# Substitutions in a minibinder against a bacterial transcription regulator

The target is a bacterial transcription regulator protein.

Target sequence: MEATTAQAVELPRRPEHGTPPPESCRLVLEILSRIGDKWTVMVIGTLADGPMRFNAILRAISGISHRMLTLTLRGLEQDGLVKRTAYATIPPKVEYELTELGLSLIEPLRALGDWAVRNRPAIAAARAHFASLTATQ

Starting binder sequence: SDDDDEEDLFYVFLALMLLLRRFAEKIRKGKAPKRHVKIAMDGLTRGVRFAVRKGNRELLRILLRRARRILAALRVRDRRAFRRLRRRFRRALR

Co-folded model of the target and the binder:
């Protein structure tokens, strides 16, 4: 494995390259928006143990529609987070699995989930307080 | 109800993110923080209960496979937690 520090941290160590172009910022924001979608996160977590066929994923994720799963997998494939493999069998077998890049999202998502659990009481208290302010007296 | 489903889906998400092969290895080696173990156990238990309540066999299969990894690691590292989690699963599967 070539796990070097070369890609570990993207430091703003080269100001002479100027500010990042708007295109690179847009890409980062698009990725962040995608992983903020619950269906995307659920698909990533479902695939974490290995390849699955479309209908197995569909059955595993309660409430997702066929159309929504199709769109979600397509977006993940576009971003290189999921790969689709078609096997030349009769009938054809198609499987989806996380790429190495897709697997790398598991730890950040786990960290966000951990944060949410730790701060759940504070968030619940804030919600209750806000609701009391909007319930006119 | 939709509000109950949303909360249960959150715990399914946590279970899916926390029940990786690497996490079971960390537990076995005593390197998993207690907080993370508790989150995994709670999420797994509630996720299994959700899968049973919804009749979602595919989700249940996934969660139980991941649960076996955690149970095996806990049996080696923390038998009290192992027995507690196993008891919770038996209740959730009824």
């Amino acid at each position: 494995m070539e796990a070097t520090t070369a890609q570990a941290v993207e430091l703003p160590r080269r100001p002479e390259h100027g500010t990042p172009p708007p295109e690179s910022c847009r890409l980062v924001l698009e990725i962040l928006s995608r992983i903020g979608d619950k269906w995307t996160v659920m698909v990533i977590g479902t695939l974490a143990d290995g390849p699955m066929r479309f209908n197995a994923i569909l059955r595993a994720i309660s409430g997702i529609s066929h159309r929504m799963l199709t769109l979600t997998l397509r977006g993940l494939e576009q971003d290189g987070l999921v790969k689709r493999t078609a096997y030349a069998t009769i009938p054809p077998k198609v499987e989806y699995e996380l790429t190495e890049l897709g697997l790398s999202l598991i730890e950040p998502l786990r960290a966000l989930g951990d944060w949410a659990v730790r701060n759940r009481p504070a968030i619940a208290a804030a919600r209750a307080h806000f609701a009391s302010l909007t319930a006119t007296q | 109800s939709d509000d109950d489903d949303e909360e249960d889906l959150f715990y399914v998400f946590l279970a899916l993110m926390l029940l990786l092969r690497r996490f079971a290895e960390k537990i076995r080696k005593g390197k998993a923080p207690k907080r993370h173990v508790k989150i995994a156990m709670d999420g797994l238990t509630r996720g299994v209960r959700f899968a049973v309540r919804k009749g979602n066999r595919e989700l249940l299969r996934i969660l139980l496979r991941r649960a076996r990894r955690i149970l095996a690691a806990l049996r080696v590292r923390d038998r009290r937690a192992f027995r507690r989690l196993r008891r919770r699963f038996r209740r959730a599967l009824r």

Every structure and outcome described here is a model's prediction, and none has been measured in an experiment.

1. The first candidate makes the substitution M17V in the starting design, the initial incumbent. Binder M17, in helix 1, rests against target V41, I44, L109 and R110. The variant is predicted to associate with the target about as readily as the incumbent, which stays. Valine keeps L109 and R110 but no longer reaches V41 or I44, suggesting that methionine's longer reach adds little in this design.

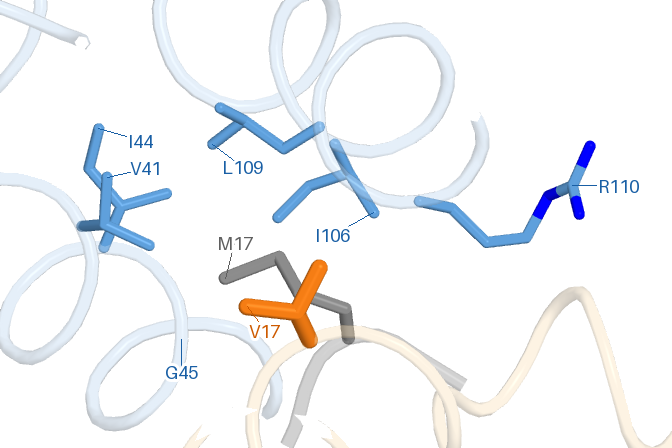
M17V with target V41, I44, I106, L109 and R110, showing the old side chain in gray, the new one in orange and target residues in blue. In every panel, a dashed line is a polar contact in that particular model; the discussion ignores those that don't recur across predictions.

2. E7W replaces a helix 1 glutamate that forms a salt bridge with target R120. Swap in tryptophan and the design is expected to bind much like the incumbent, so E7 remains. W7 lies against R120, and binder L20 picks up target A48. An aromatic ring can sit favorably against arginine, so one useful interaction may simply replace another.

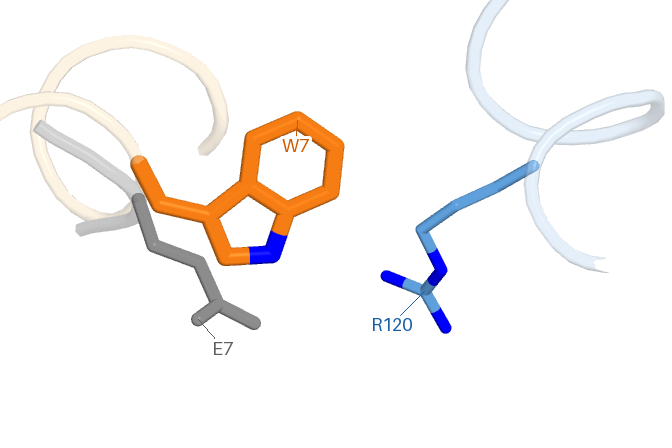
E7W beside target R120.

3. L18Y changes a helix 1 leucine that leans on target R110. With this substitution, predicted affinity rises sharply, and the candidate becomes the incumbent. Y18 still lies against R110. Elsewhere, binder M17 gains a backbone hydrogen bond to R110 and binder L20 meets target A48, while binder R65 loses its salt bridge to target D49. The broad ring probably suits the arginine better than leucine does and may settle helix 1 into a better position.

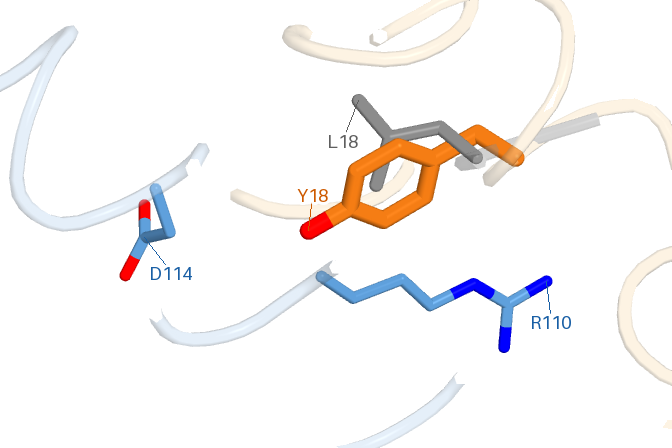
L18Y with target R110 and D114.

4. M17L alters the helix 1 methionine, which now touches target I106 and L109 and has a backbone hydrogen bond to target R110. The direction for predicted binding is downward, and M17 stays. Leucine keeps L109 and the hydrogen bond but trades I106 for packing against R110, while binder Y18 gains a hydrogen bond to the R110 backbone. Flexible methionine may fit better beside I106. Valine was tolerated only before L18Y, so the two results are not directly comparable.

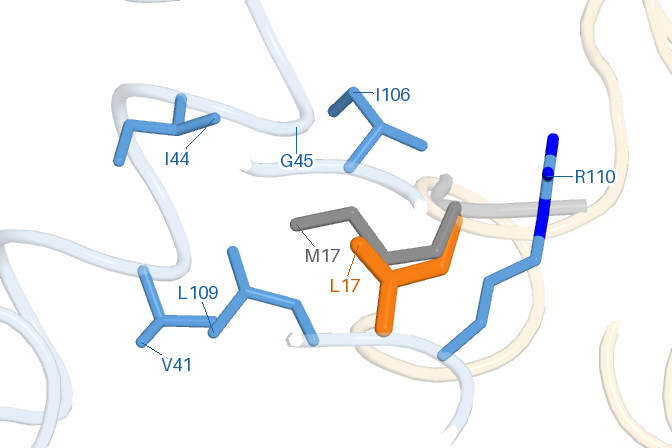
M17L among target V41, I44, I106, L109 and R110.

5. E58L replaces a helix 4 glutamate that nestles against target A56, R59 and A60 and pairs with the charge of R59. The variant is predicted to associate far less readily than the incumbent and is set aside. Leucine touches the same residues but cannot form the salt bridge, and binder I62 loses target M52. The negative charge appears to supply something that packing alone cannot.

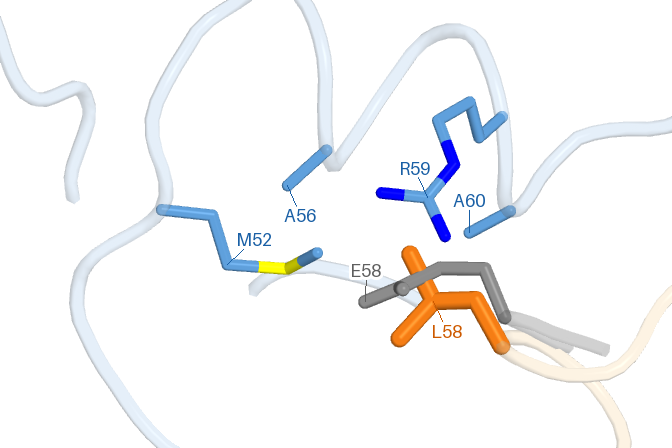
E58L with target M52, A56, R59 and A60.

6. R66L changes a helix 4 arginine that hydrogen-bonds to the backbone of target G45 and T46 and lies against target D49 in a salt bridge. Put leucine here and the modelled binder ends up much weaker, so R66 stays. No reliable bound arrangement emerges, which leaves the new contacts unknown. A likely cause is that a nonpolar side chain can satisfy neither the backbone carbonyls nor the aspartate.

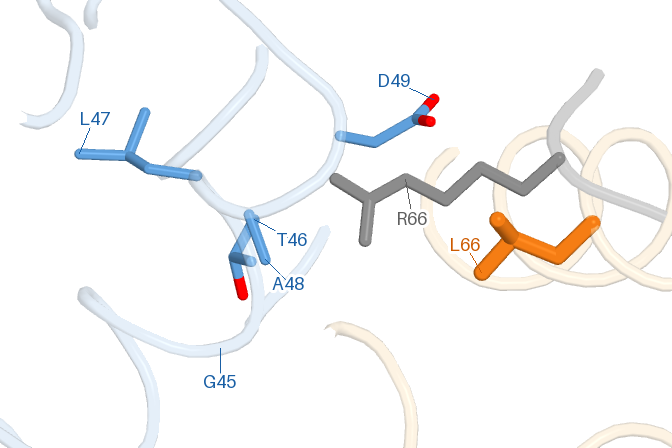
R66L beside target G45, T46, L47, A48 and D49.

7. L20I alters the loop after helix 1, where leucine contacts target A48 and I106. Through this change, predicted affinity holds roughly steady, and the incumbent stands. Isoleucine retains I106 and lets go of A48, while binder E7 stops resting against target R120. Either hydrophobic shape seems adequate, and the A48 contact looks dispensable.

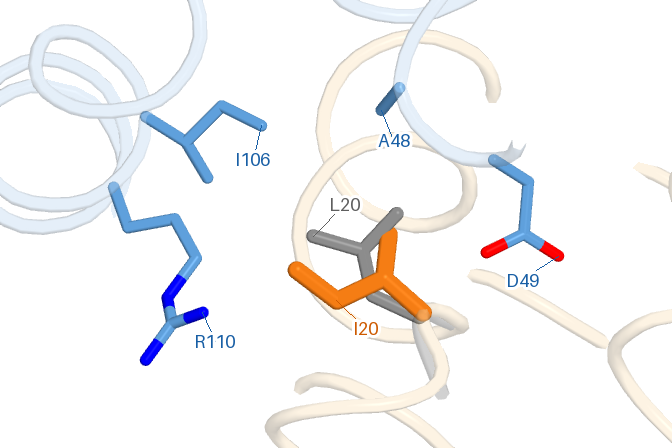
L20I with target A48, D49, I106 and R110.

8. L19G removes a helix 1 side chain that only grazes target D49. Predicted binding moves upward, and the new incumbent carries L18Y and L19G. Glycine makes no lasting target contact, but other binder residues adjust: L16 reaches target M42, Y18 hydrogen-bonds to the backbone of target R110, and R65 regains its salt bridge with D49. Packing is lost between binder E7 and target R120, and between binder R66 and D49. The benefit is probably indirect, with a small, flexible residue at the helix end letting its neighbors settle.

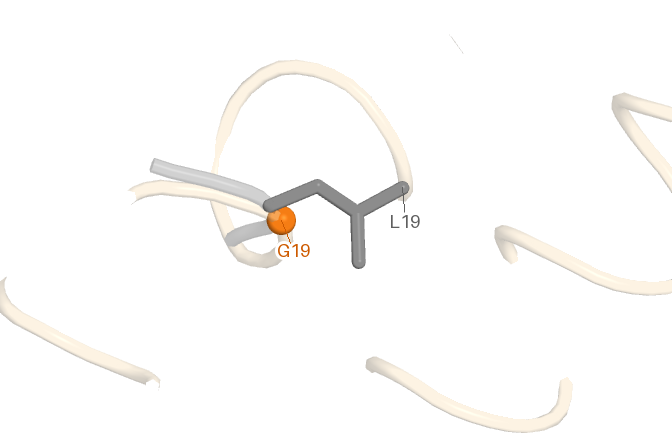
L19G, with no target residue near enough to be drawn.

9. R66N replaces the helix 4 arginine, still bonded to the backbone of target G45 and T46 and paired with target D49. This variant is predicted to associate less readily than the incumbent and is dropped. Asparagine merely brushes D49, and binder L16 shifts from target M42 to T46. Together with R66L, this suggests that the site needs arginine's reach and charge, and that polarity alone is insufficient.

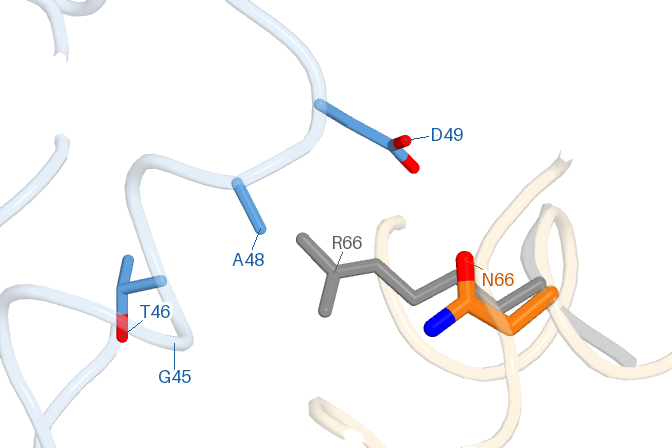
R66N with target G45, T46, A48 and D49.

10. H36K changes a helix 3 histidine that makes only glancing contact with target D114. Swap in lysine and the design is expected to bind about as well as the incumbent, which is retained. K36 also only skims D114, while binder Y18 loses its hydrogen bond to target R110 and binder R65 its salt bridge to target D49. A positive charge near an aspartate seems to offer little unless the two actually pair.

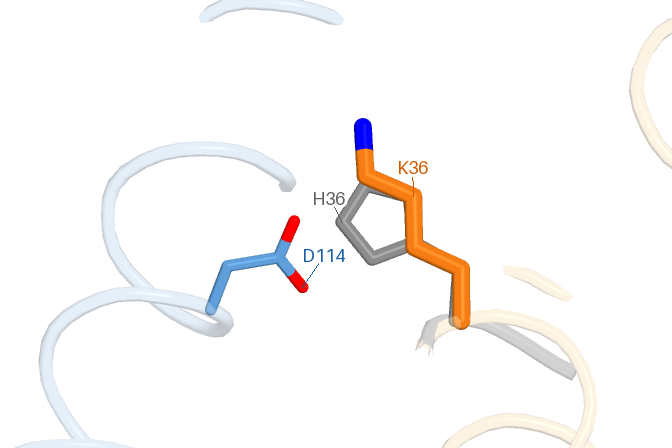
H36K beside target D114.

11. F13I replaces a helix 1 phenylalanine seated against target V41 and L109. With the binder modified this way, computed affinity falls, and F13 stays. Isoleucine leaves both partners for target M42, where binder L9 gains contact and binder V12 loses it. The shorter, branched side chain probably cannot fill the hydrophobic patch that the ring covers.

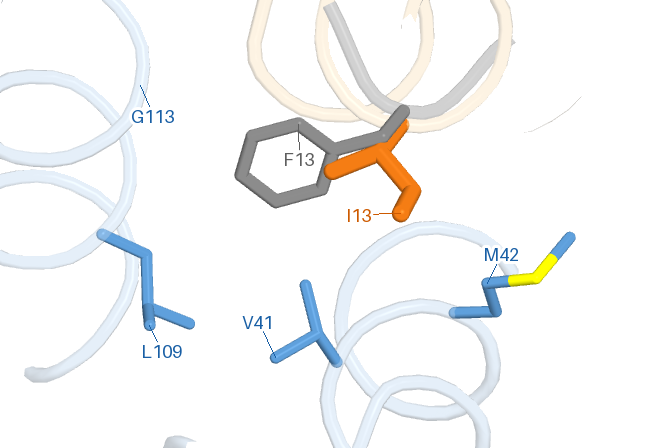
F13I with target V41, M42, L109 and G113.

12. F13W puts a larger ring in place of the same phenylalanine, the partner of target V41 and L109. For predicted binding the direction is downward, so the incumbent is unchanged. Tryptophan keeps both partners and adds target G113, so the contacts alone do not explain the loss. With isoleucine also disfavored, the patch may be closely matched to phenylalanine's size and shape.

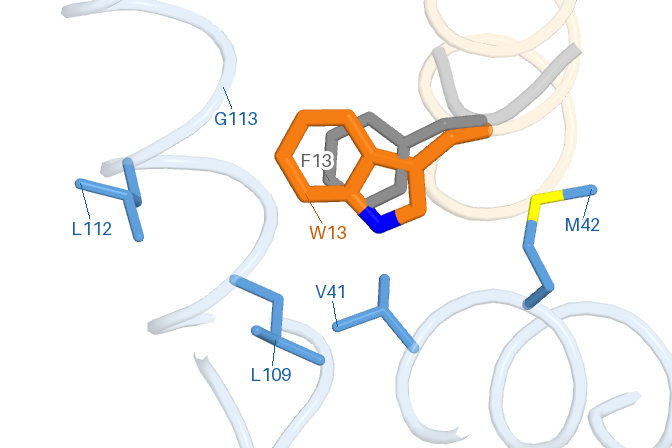
F13W among target V41, M42, L109, L112 and G113.

13. R35P changes a helix 3 arginine that forms a salt bridge with target D114 and lies against target R118 despite their like charges. The variant is predicted to associate less readily than the incumbent and is not kept. Proline has no persistent target contact. Binder F13 gains target G113, and binder Y18 loses its hydrogen bond to target R110. The missing salt bridge is a plausible cause, though proline may also disturb the helix.

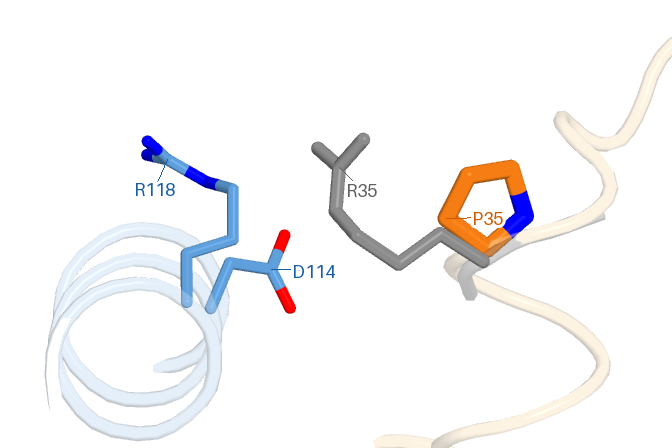
R35P with target D114 and R118.

14. L14K introduces a charge in helix 1, where leucine covers target G113 and V117. Put lysine here and the modelled binder ends up far weaker, so L14 stays. Lysine keeps V117 and forms a salt bridge with target D114, while binder Y18 hydrogen-bonds to D114 and binder F13 reaches G113. However, binder E6, V12 and F13 lose target K38, M42 and L109, respectively. The new polar bonds apparently cannot repay the cost of placing a charge on a snug nonpolar surface.

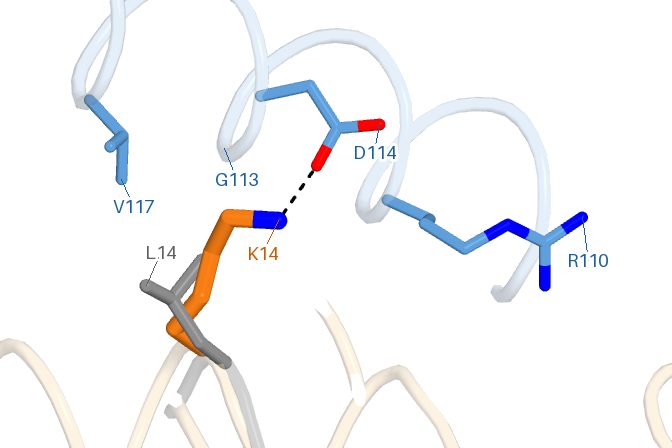
L14K with target R110, G113, D114 and V117.

15. R35A trims the helix 3 arginine that pairs with target D114 and rests on target R118. Through this substitution predicted affinity falls, and the incumbent stands. Alanine holds neither partner, although binder E7 gains target R120 and binder F13 gains target G113. Because alanine suits helices well, lost arginine contacts explain both this result and R35P more simply than backbone strain does.

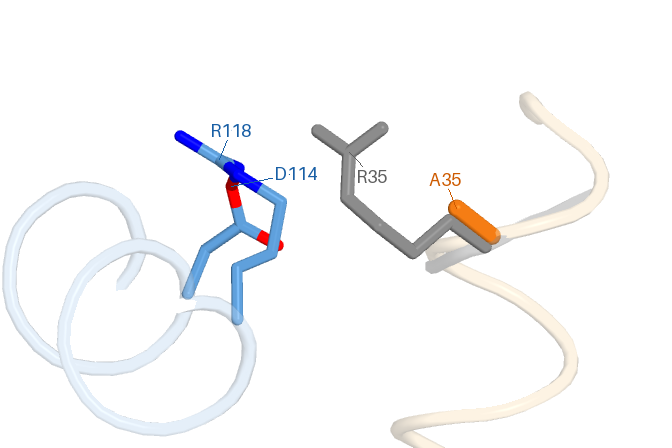
R35A beside target D114 and R118.

16. L16F enlarges a helix 1 leucine that sits against target M42 and G45. Computed binding moves downward, and L16 is retained. Phenylalanine keeps both contacts and extends to target T46, so no lost contact accounts for the result. The rigid ring may be too bulky for a close approach to the target helix at G45.

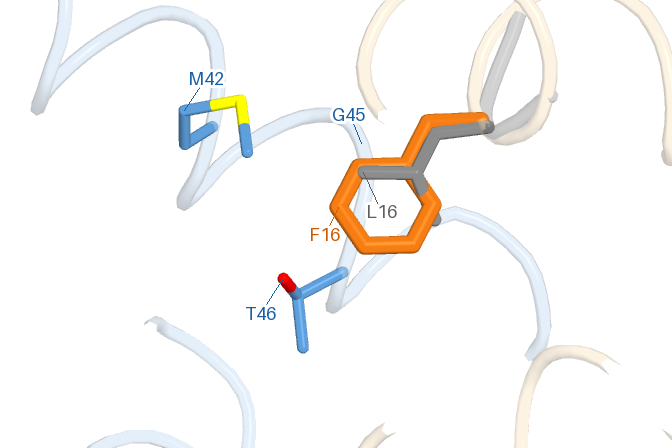
L16F with target M42, G45 and T46.

17. R35L puts a hydrophobic side chain in place of the helix 3 arginine that engages target D114 and R118. The variant is expected to associate less readily than the incumbent, so R35 stays. Leucine preserves packing against R118 and removes the like-charge pairing, but has no bridge to D114. Proline, alanine and leucine all share that loss, which points to the salt bridge as this position's main contribution.

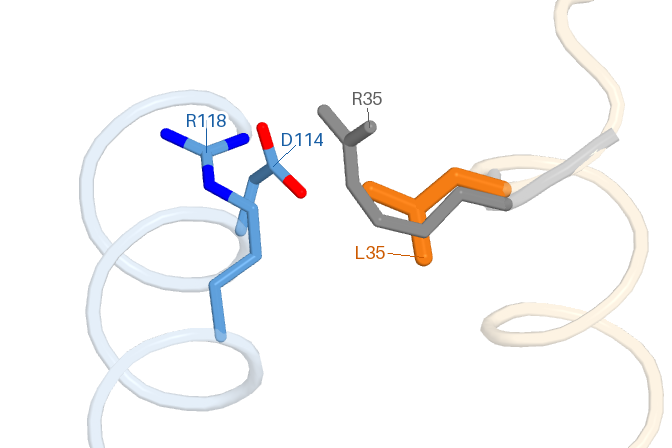
R35L next to target D114 and R118.

18. R22D reverses the charge of a helix 2 residue that has no stable contact with the target. Swap in aspartate and the binder is predicted to end up stronger, so R22D joins L18Y and L19G in the incumbent. D22 forms a salt bridge with target R110, while also coming near the negative charge of target E107. The attraction presumably outweighs that repulsion, and removing a positive charge from the vicinity of R110 may help too.

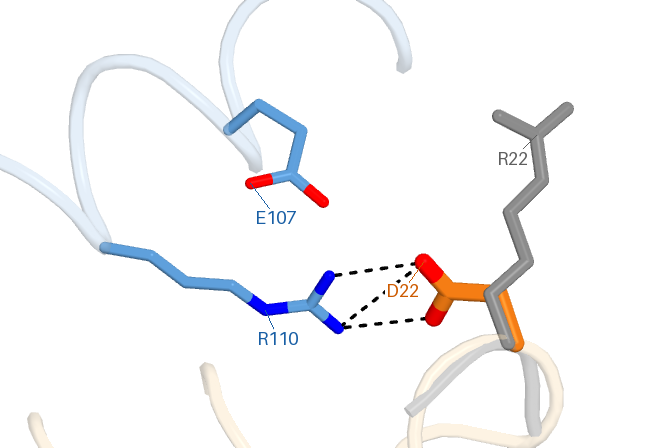
R22D with target E107 and R110.

19. Y11D replaces a helix 1 tyrosine that hydrogen-bonds to target R120. With this modification, predicted affinity holds about steady, and Y11 remains. Aspartate finds no lasting partner, even though its charge complements R120, and binder H36 loses a hydrogen bond that it makes to target D114 in the incumbent. Neither hydrogen bond appears to be essential.

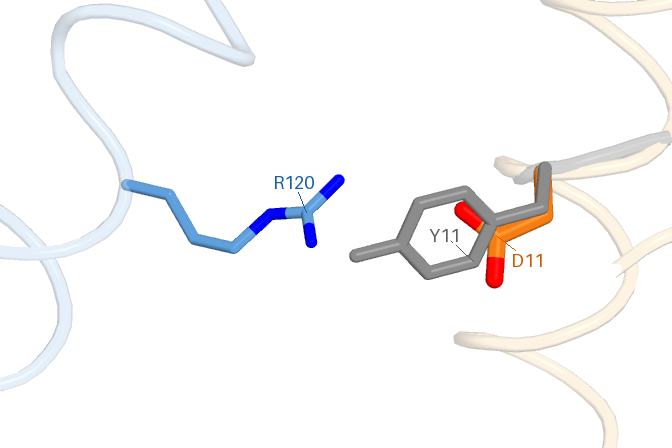
Y11D beside target R120.

The best design overall carries L18Y, L19G and R22D. It is predicted to bind far better than the starting design, and its interface is modelled with confidence.

Final binder sequence: SDDDDEEDLFYVFLALMYGLRDFAEKIRKGKAPKRHVKIAMDGLTRGVRFAVRKGNRELLRILLRRARRILAALRVRDRRAFRRLRRRFRRALR

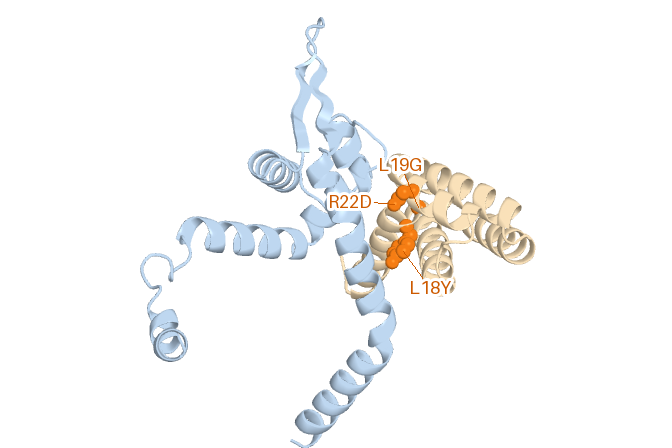
The whole final complex, with the target in pale blue, the binder in pale orange and the side chains that differ from the start as orange spheres.

The predictions favor a binder whose first helix lays closely fitting hydrophobic side chains on the target: phenylalanine at 13 against target V41 and L109, leucine at 14 against G113 and V117, leucine at 16 against M42 and G45, and methionine at 17 against I106 and L109. Target R110 is best served by tyrosine at binder position 18 and aspartate at 22. Glycine is favored over leucine at 19, apparently through its effect on other contacts.

Around this core, the predictions favor charged side chains that reach their partners: arginine at 35 for target D114, glutamate at 58 for target R59, and arginine at 66 for target D49 and the backbone of G45 and T46. Binder positions 7, 11, 20 and 36 each tolerate the one alternative tried.

The changes to avoid, by these predictions, are neutral replacements at 35, 58 or 66, lysine at 14, leucine at 17, isoleucine at 13, and extra bulk at 13 or 16. An added contact does not by itself raise predicted affinity, which appears to depend more on matching shape and charge at each site.